Researcher: The target is the lysozyme inhibitor LprI-like N-terminal domain-containing protein from Rhodobacterales: MKRASVLSVFLFGFCSQAYASDIAEDFYDKSYLQVEACFEIDPVQREQCVISGIQRCEKALEKVLFRNGLGSPGGGAVSPREYCNFIGLERADEHLNAVYNRILKQGPLIAHDETALPNLRSAQRLWLQFSSELCSEDNIVGWHAGGSGWGAVTAECTTRLSIQQAGHLERYFTISD

The starting minibinder is: SIEKRLIKYGEELKNSDDEFLILSFFRRLLRFFRFFVSSGSASESFVDFVESFVRFVSSNPRLFELFRKL

Predicted starting complex, target first:
Amino acid sequence: MKRASVLSVFLFGFCSQAYASDIAEDFYDKSYLQVEACFEIDPVQREQCVISGIQRCEKALEKVLFRNGLGSPGGGAVSPREYCNFIGLERADEHLNAVYNRILKQGPLIAHDETALPNLRSAQRLWLQFSSELCSEDNIVGWHAGGSGWGAVTAECTTRLSIQQAGHLERYFTISD
Amino acid sequence: SIEKRLIKYGEELKNSDDEFLILSFFRRLLRFFRFFVSSGSASESFVDFVESFVRFVSSNPRLFELFRKL
Repeated sequence: MKRASVLSVFLFGFCSQAYASDIAEDFYDKSYLQVEACFEIDPVQREQCVISGIQRCEKALEKVLFRNGLGSPGGGAVSPREYCNFIGLERADEHLNAVYNRILKQGPLIAHDETALPNLRSAQRLWLQFSSELCSEDNIVGWHAGGSGWGAVTAECTTRLSIQQAGHLERYFTISD
Repeated sequence: SIEKRLIKYGEELKNSDDEFLILSFFRRLLRFFRFFVSSGSASESFVDFVESFVRFVSSNPRLFELFRKL
């Protein structure tokens, strides 16, 4: 990376990208709460809550970039749509993993059932393959107009599936008291 | 930062024995790496971490085989 950055980055483009990246990183720290509350609500409304939060992130980041003279799509290295969808994916994936890990640690109610946990682990591995294929760049790109922004579309696709899977795991595989 | 958060979470996952937890993170990590490299904003410590995680996955035959299926 360091060698590629030195060779491929030049005075004009690199300075713009570094400045935009610093602003986006500061924005990331300040936007932390935009979707976190979504994971505390009823699973049925969670997907739309997260998607709406991603959209608010996009608008907020556009404003921050505009205030710093980086509002032109051709002038900025940071796509609000891609950046915010990657944040949304990070949060949704982390939530799914937290739910799954909690289930693994708690284990099944019937402790001597030696098939329950291995079956769930196998199902999650299959889900990972499924979501990777369904939301893959190769699969999605043919269904969308325009070539740019498909990274955001694949991230949104994966985000929605991750939220849905976490909800399913919570409903059927957690021990409630 | 997002890089710092990814590094912290990834180092914790190296202690996991569950392939889904590791590989779902790895898939996301590679997407972020591609994004940050293309924008020229990946820090040296993040690049080093990504390389370390690639070695971690690649050195485990079962993780590598499952990853190839993705």

Modeller: Every structure here is a computed model of binder and target, and every outcome is a prediction, not a measurement.

Researcher: Binder loop residue Asp18 hydrogen-bonds to target Tyr100, rests against Tyr100 and Leu104, and forms a salt bridge with Arg121. Weaker or stronger: the binder with p.Asp18Leu?

Modeller: Far weaker, by prediction, so the start remains the working design. No reliable binding arrangement emerges, possibly because leucine can supply neither the hydrogen bond nor the charge.

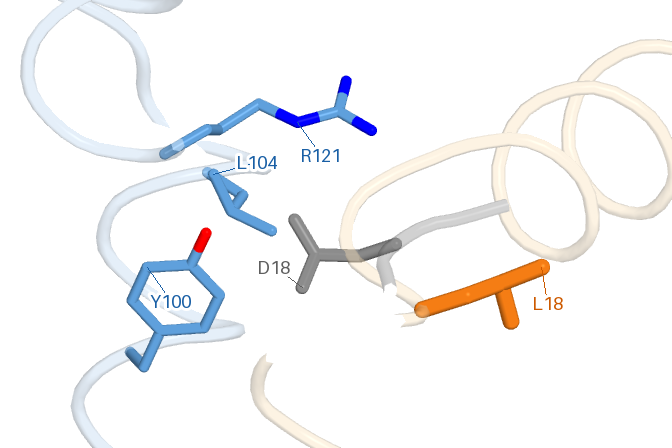
The p.Asp18Leu swap overlaid on the earlier pose, with the old side chain gray, the new one orange, and target Tyr100, Leu104 and Arg121 blue. These views use one predicted model apiece and draw its polar contacts as dashes; some don't hold up in repeat predictions, and the text doesn't count them.

Researcher: Binder Ser1 makes a backbone hydrogen bond with target Asp29, Arg34 pairs with target Glu137, and Phe35 lies against target Glu82, Tyr83 and Phe86. Would you expect p.Ser1Gln + p.Arg34Leu + p.Phe35Val to help engagement?

Modeller: No, it is predicted to hinder it greatly, and the variant cannot be placed with confidence. Losing a salt bridge and aromatic packing could both matter, but their effects are not separated.

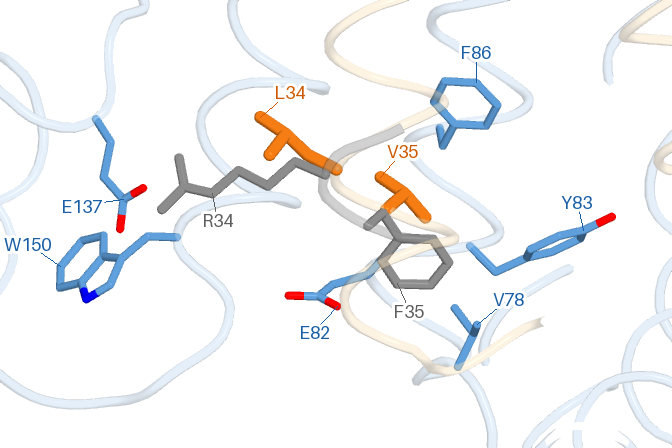
The p.Arg34Leu + p.Phe35Val swaps, with target Glu82, Tyr83, Phe86 and Glu137.

Researcher: Tyr9, in the binder's first helix, hydrogen-bonds to target Asn97. Would one anticipate p.Tyr9Arg binding less well than the working design?

Modeller: No, better binding is predicted, and it becomes the working design. Arg9 only grazes target Glu94 and Asn97, so direct contacts explain little. A positive charge may suit this acidic stretch.

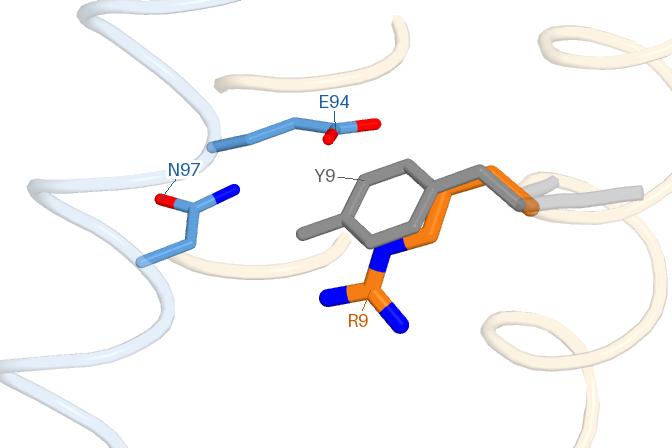
The p.Tyr9Arg swap, with target Glu94 and Asn97.

Researcher: Binder Ser1 contacts target Asp29, Asp18 holds target Tyr100 and Arg121, and second-helix Leu21 sits against target Asn97 and Tyr100. Should p.Ser1Ala + p.Asp18Tyr + p.Leu21Ser bind worse than the working design?

Modeller: Yes, far worse in the prediction, with no convincing docked position. Removing the charge at 18 and shrinking residue 21 may undo the grip around target Tyr100, though no single swap can be blamed.

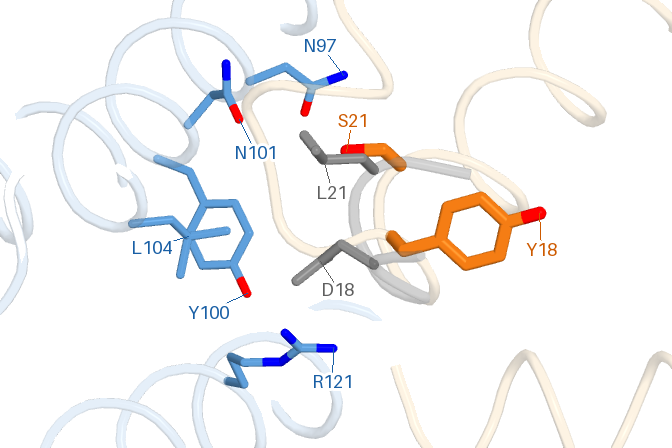
The p.Asp18Tyr + p.Leu21Ser swaps overlaid on the earlier pose, with target Asn97, Tyr100 and Arg121.

Researcher: Binder Ser1 has that backbone hydrogen bond with target Asp29. Does p.Ser1Gly make a better or a worse binder?

Modeller: Neither; predicted binding stays comparable, and Ser1 is kept. Glycine merely brushes target Tyr28 and Asp29, suggesting that this terminal contact contributes little.

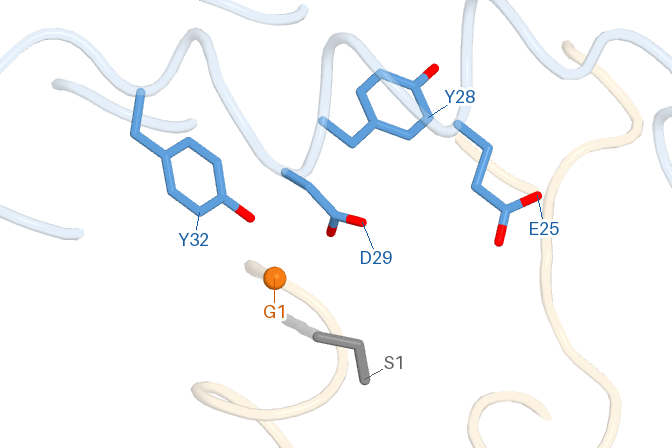
The p.Ser1Gly swap, with target Glu25, Tyr28, Asp29 and Tyr32.

Researcher: Binder loop residue Asp17 skims target Arg121. In the second helix, Arg27 hydrogen-bonds to target Ser131 and Ser132, and Phe35 meets target Glu82, Tyr83 and Phe86. Weaker or stronger with p.Asp17Asn + p.Arg27Met + p.Phe35Tyr?

Modeller: Much weaker, as modelled. Asn17 has no lasting contact, and Met27 hardly reaches target Ser132. Tyr35 lies against target Glu82 and Gly151 and hydrogen-bonds to Glu137. That new bond probably cannot offset the lost serine bonds and aromatic packing.

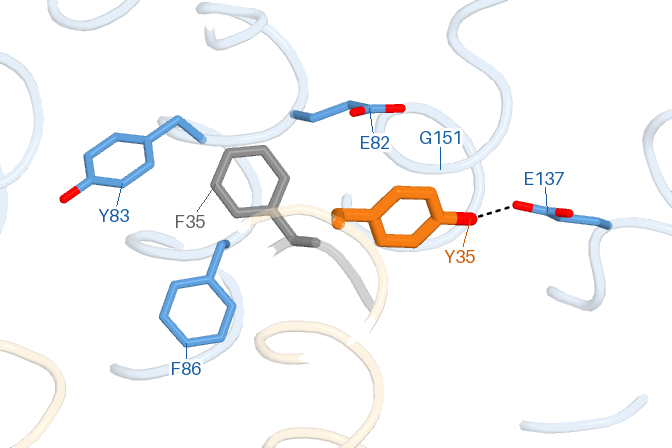
The p.Phe35Tyr swap, with target Glu82, Tyr83, Phe86, Glu137 and Gly151.

Researcher: Binder Arg5 bonds to target Tyr28 and Glu90, near the like-charged Arg91. Binder Phe20 nestles among target Leu96, Tyr100, Gln124, Trp127 and Leu128, and fourth-helix Leu66 leans on target Arg125. Would you expect p.Arg5Leu + p.Phe20Leu + p.Leu66Met to help?

Modeller: No, it is expected to hinder engagement severely, leaving no trustworthy pose. Leucine may underfill the largely hydrophobic pocket around Phe20, but losing Arg5's polar bonds could matter too.

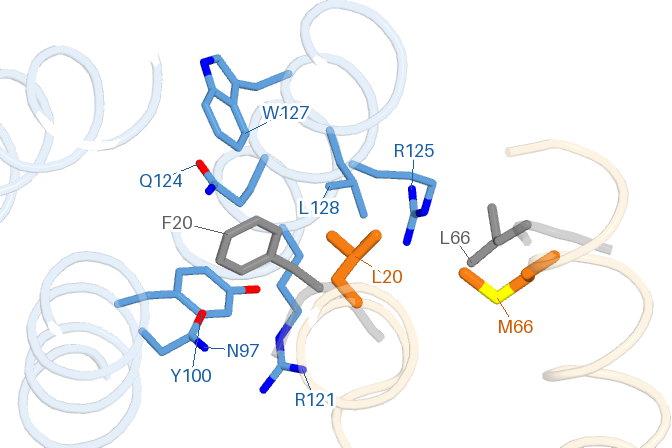
The p.Phe20Leu + p.Leu66Met swaps, with target Tyr100, Gln124, Arg125, Trp127 and Leu128.

Researcher: Binder Asp18 holds target Tyr100 and Arg121, and loop residue Gly40 grazes target Gln17. Binder Arg31 lies along target Phe86, Leu89 and Thr154, hydrogen-bonding to Thr154 and Thr158. Would one anticipate weaker binding from p.Asp18Gln + p.Arg31Asn + p.Gly40Trp?

Modeller: Yes, far weaker binding is predicted, and the placement is uncertain. Glutamine lacks aspartate's charge, asparagine lacks arginine's reach, and tryptophan may strain the loop; any could contribute.

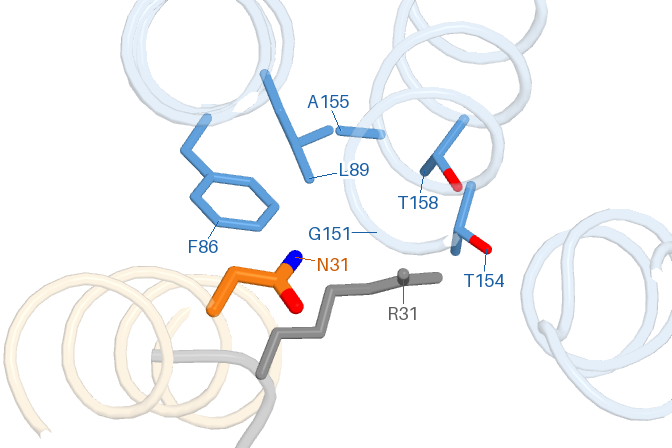
The p.Arg31Asn swap, with target Phe86, Leu89, Thr154 and Thr158.

Researcher: Leu70, at the binder's tail, rests on target Leu128, Gln129 and Ser132. Is the binder better or worse with p.Leu70Ile?

Modeller: Neither; computed binding is about the same, so Leu70 stays. Isoleucine touches the same residues, suggesting that either hydrophobic shape fits.

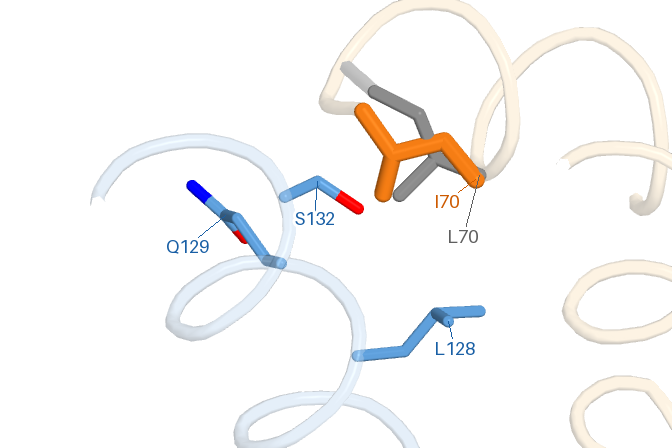
The p.Leu70Ile swap, with target Leu128, Gln129 and Ser132.

Researcher: Binder Arg9 makes only glancing contact with target Glu94 and Asn97. Should p.Arg9Pro bind worse than the working design?

Modeller: Yes, it is predicted to be far worse, with no dependable pose. Proline removes the charge and lacks a backbone hydrogen-bond donor, so it probably disturbs the first helix.

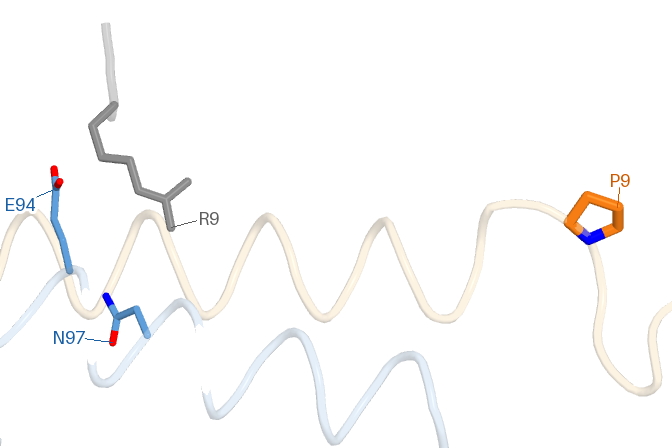
The p.Arg9Pro swap overlaid on the earlier pose, with target Glu94 and Asn97.

Researcher: With Arg9 in place, binder Asp18 still bonds to target Tyr100 and Arg121. Weaker or stronger: p.Asp18Leu in this background?

Modeller: Far weaker again in the prediction, without a credible bound arrangement. Every variant replacing Asp18 has fared badly, which suggests that its short, acidic side chain is an anchor.

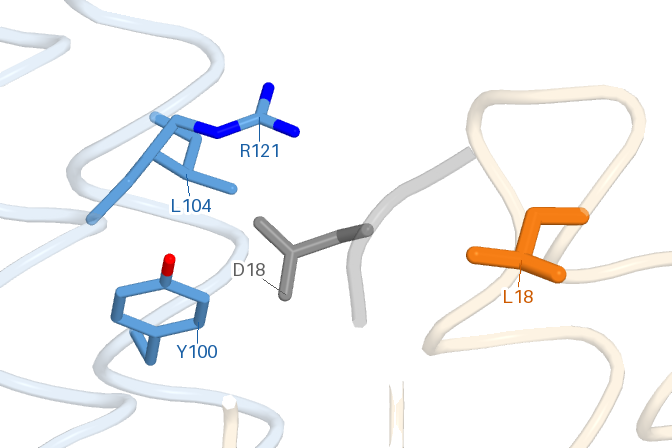
The p.Asp18Leu swap overlaid on the earlier pose, with target Tyr100, Leu104 and Arg121.

Researcher: Arg28, in the binder's second helix, forms salt bridges with target Glu90, Asp93 and Glu94. Would you expect p.Arg28Ala to help engagement?

Modeller: Yes, it is predicted to help, and it joins the working design. Ala28 sits against target Leu89. Binder Arg9 now pairs with target Glu90 and presses on Asp93, while binder Leu6 also reaches Glu90. The small side chain may let the first helix settle onto the acidic patch.

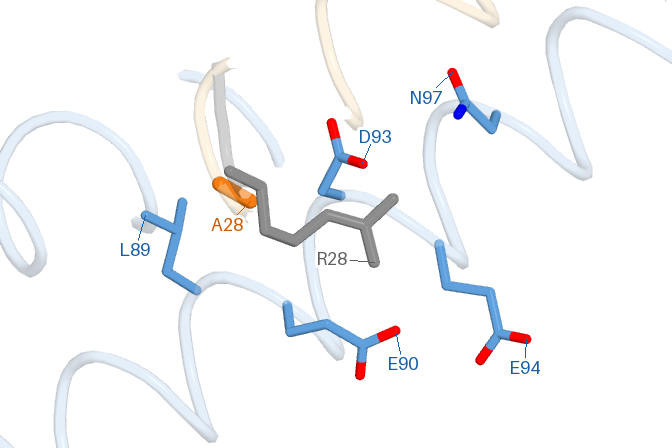
The p.Arg28Ala swap, with target Leu89, Glu90, Asp93 and Glu94.

Researcher: Along the binder's second helix, Arg31 contacts target Phe86 and Leu89 and hydrogen-bonds to Thr154. Binder Phe32 covers target Phe86, Ile87 and Glu90, and binder Phe36 touches target Tyr83. Would one anticipate p.Arg31Met + p.Phe32Ile + p.Phe36Leu binding less well?

Modeller: No, better binding is expected, and all three are carried forward. Met31 keeps the packing without the hydrogen bond, Ile32 retains target Phe86 and Glu90, and Leu36 has no persistent contact. Binder Arg5 gains a hydrogen bond to target Tyr32, while binder Glu19 loses its salt bridge to target Arg121. Slimmer nonpolar side chains may fit better around target Phe86, but no swap is isolated.

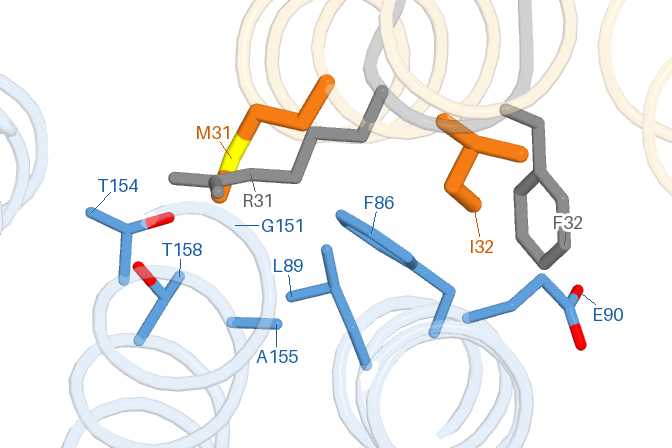
The p.Arg31Met + p.Phe32Ile swaps, with target Phe86, Leu89, Glu90 and Thr154.

Researcher: Binder Ala28 now touches target Leu89 and Asp93. In the fourth helix, Arg62 lies near the like-charged target Arg125, and Lys69 rests on target Gln129. Should p.Ala28Arg + p.Arg62Glu + p.Lys69Arg bind worse than the working design?

Modeller: Yes, worse by prediction, so it is dropped. Arg28 regains salt bridges to target Asp93 and Glu94, Glu62 makes no stable contact, and Arg69 scarcely meets target Gln129. Binder Arg5 loses its bridge to target Glu94, and Leu6 leaves target Glu90. Arg28 may compete with the first helix, though the other swaps could contribute.

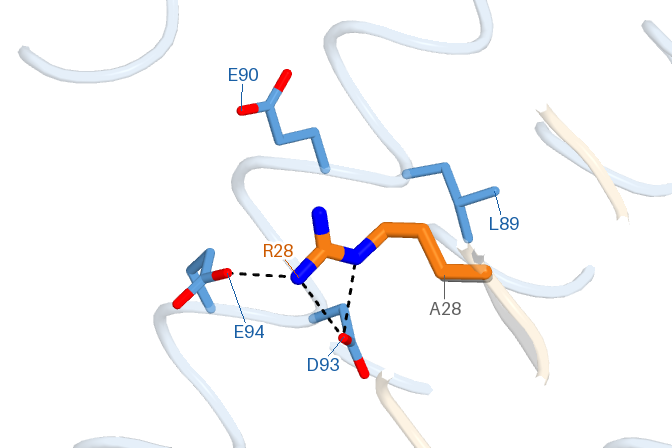
The p.Ala28Arg swap, with target Leu89, Glu90, Asp93 and Glu94.

Researcher: Binder Arg9 now forms salt bridges with target Glu90 and Asp93, hydrogen-bonds to Glu90's backbone, and lies against Asp93 and Glu94. Does p.Arg9Trp make a better or a worse binder?

Modeller: A far worse one, as computed, so Arg9 stays. No well-defined complex emerges, probably because a bulky neutral ring cannot replace those charge pairs.

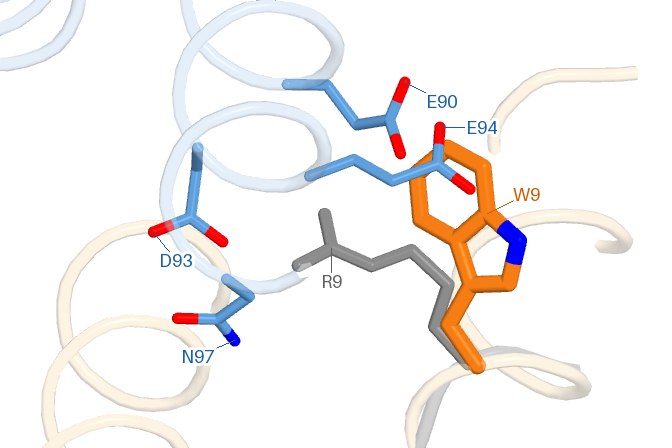
The p.Arg9Trp swap overlaid on the earlier pose, with target Glu90, Asp93, Glu94 and Asn97.

Researcher: Which design is best overall?

Modeller: The one carrying p.Tyr9Arg + p.Arg28Ala + p.Arg31Met + p.Phe32Ile + p.Phe36Leu, predicted to bind far better than the start, with a confidently modelled interface. Its sequence is: SIEKRLIKRGEELKNSDDEFLILSFFRALLMIFRFLVSSGSASESFVDFVESFVRFVSSNPRLFELFRKL

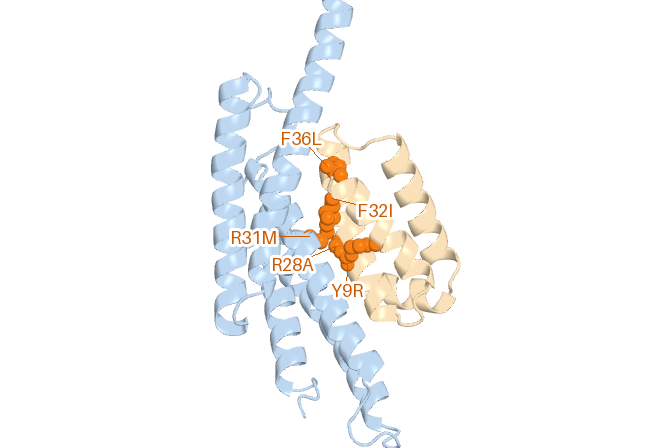
The whole final complex, with the target pale blue, the binder pale orange, and side chains that differ from the start as orange spheres.

Researcher: What does this target want from a binder?

Modeller: The predictions favor aspartate at binder position 18, facing target Tyr100 and Arg121, and arginine at 9, which joins binder Arg5 on the target's acidic Glu90, Asp93 and Glu94. They favor small alanine at 28, apparently leaving room for those arginines.

With less certainty, since these positions changed only in groups, they favor phenylalanine at 20 in the pocket by target Trp127, leucine at 21, and arginines at 27 and 34 for the target's serines and Glu137. Around target Phe86 they favor methionine at 31, isoleucine at 32 and phenylalanine at 35. Both binder ends tolerate the modest swaps tried alone.

They argue against neutral residues at 18, proline or tryptophan at 9, and arginine at 28, whose salt bridges seem to cost the first helix its own contacts.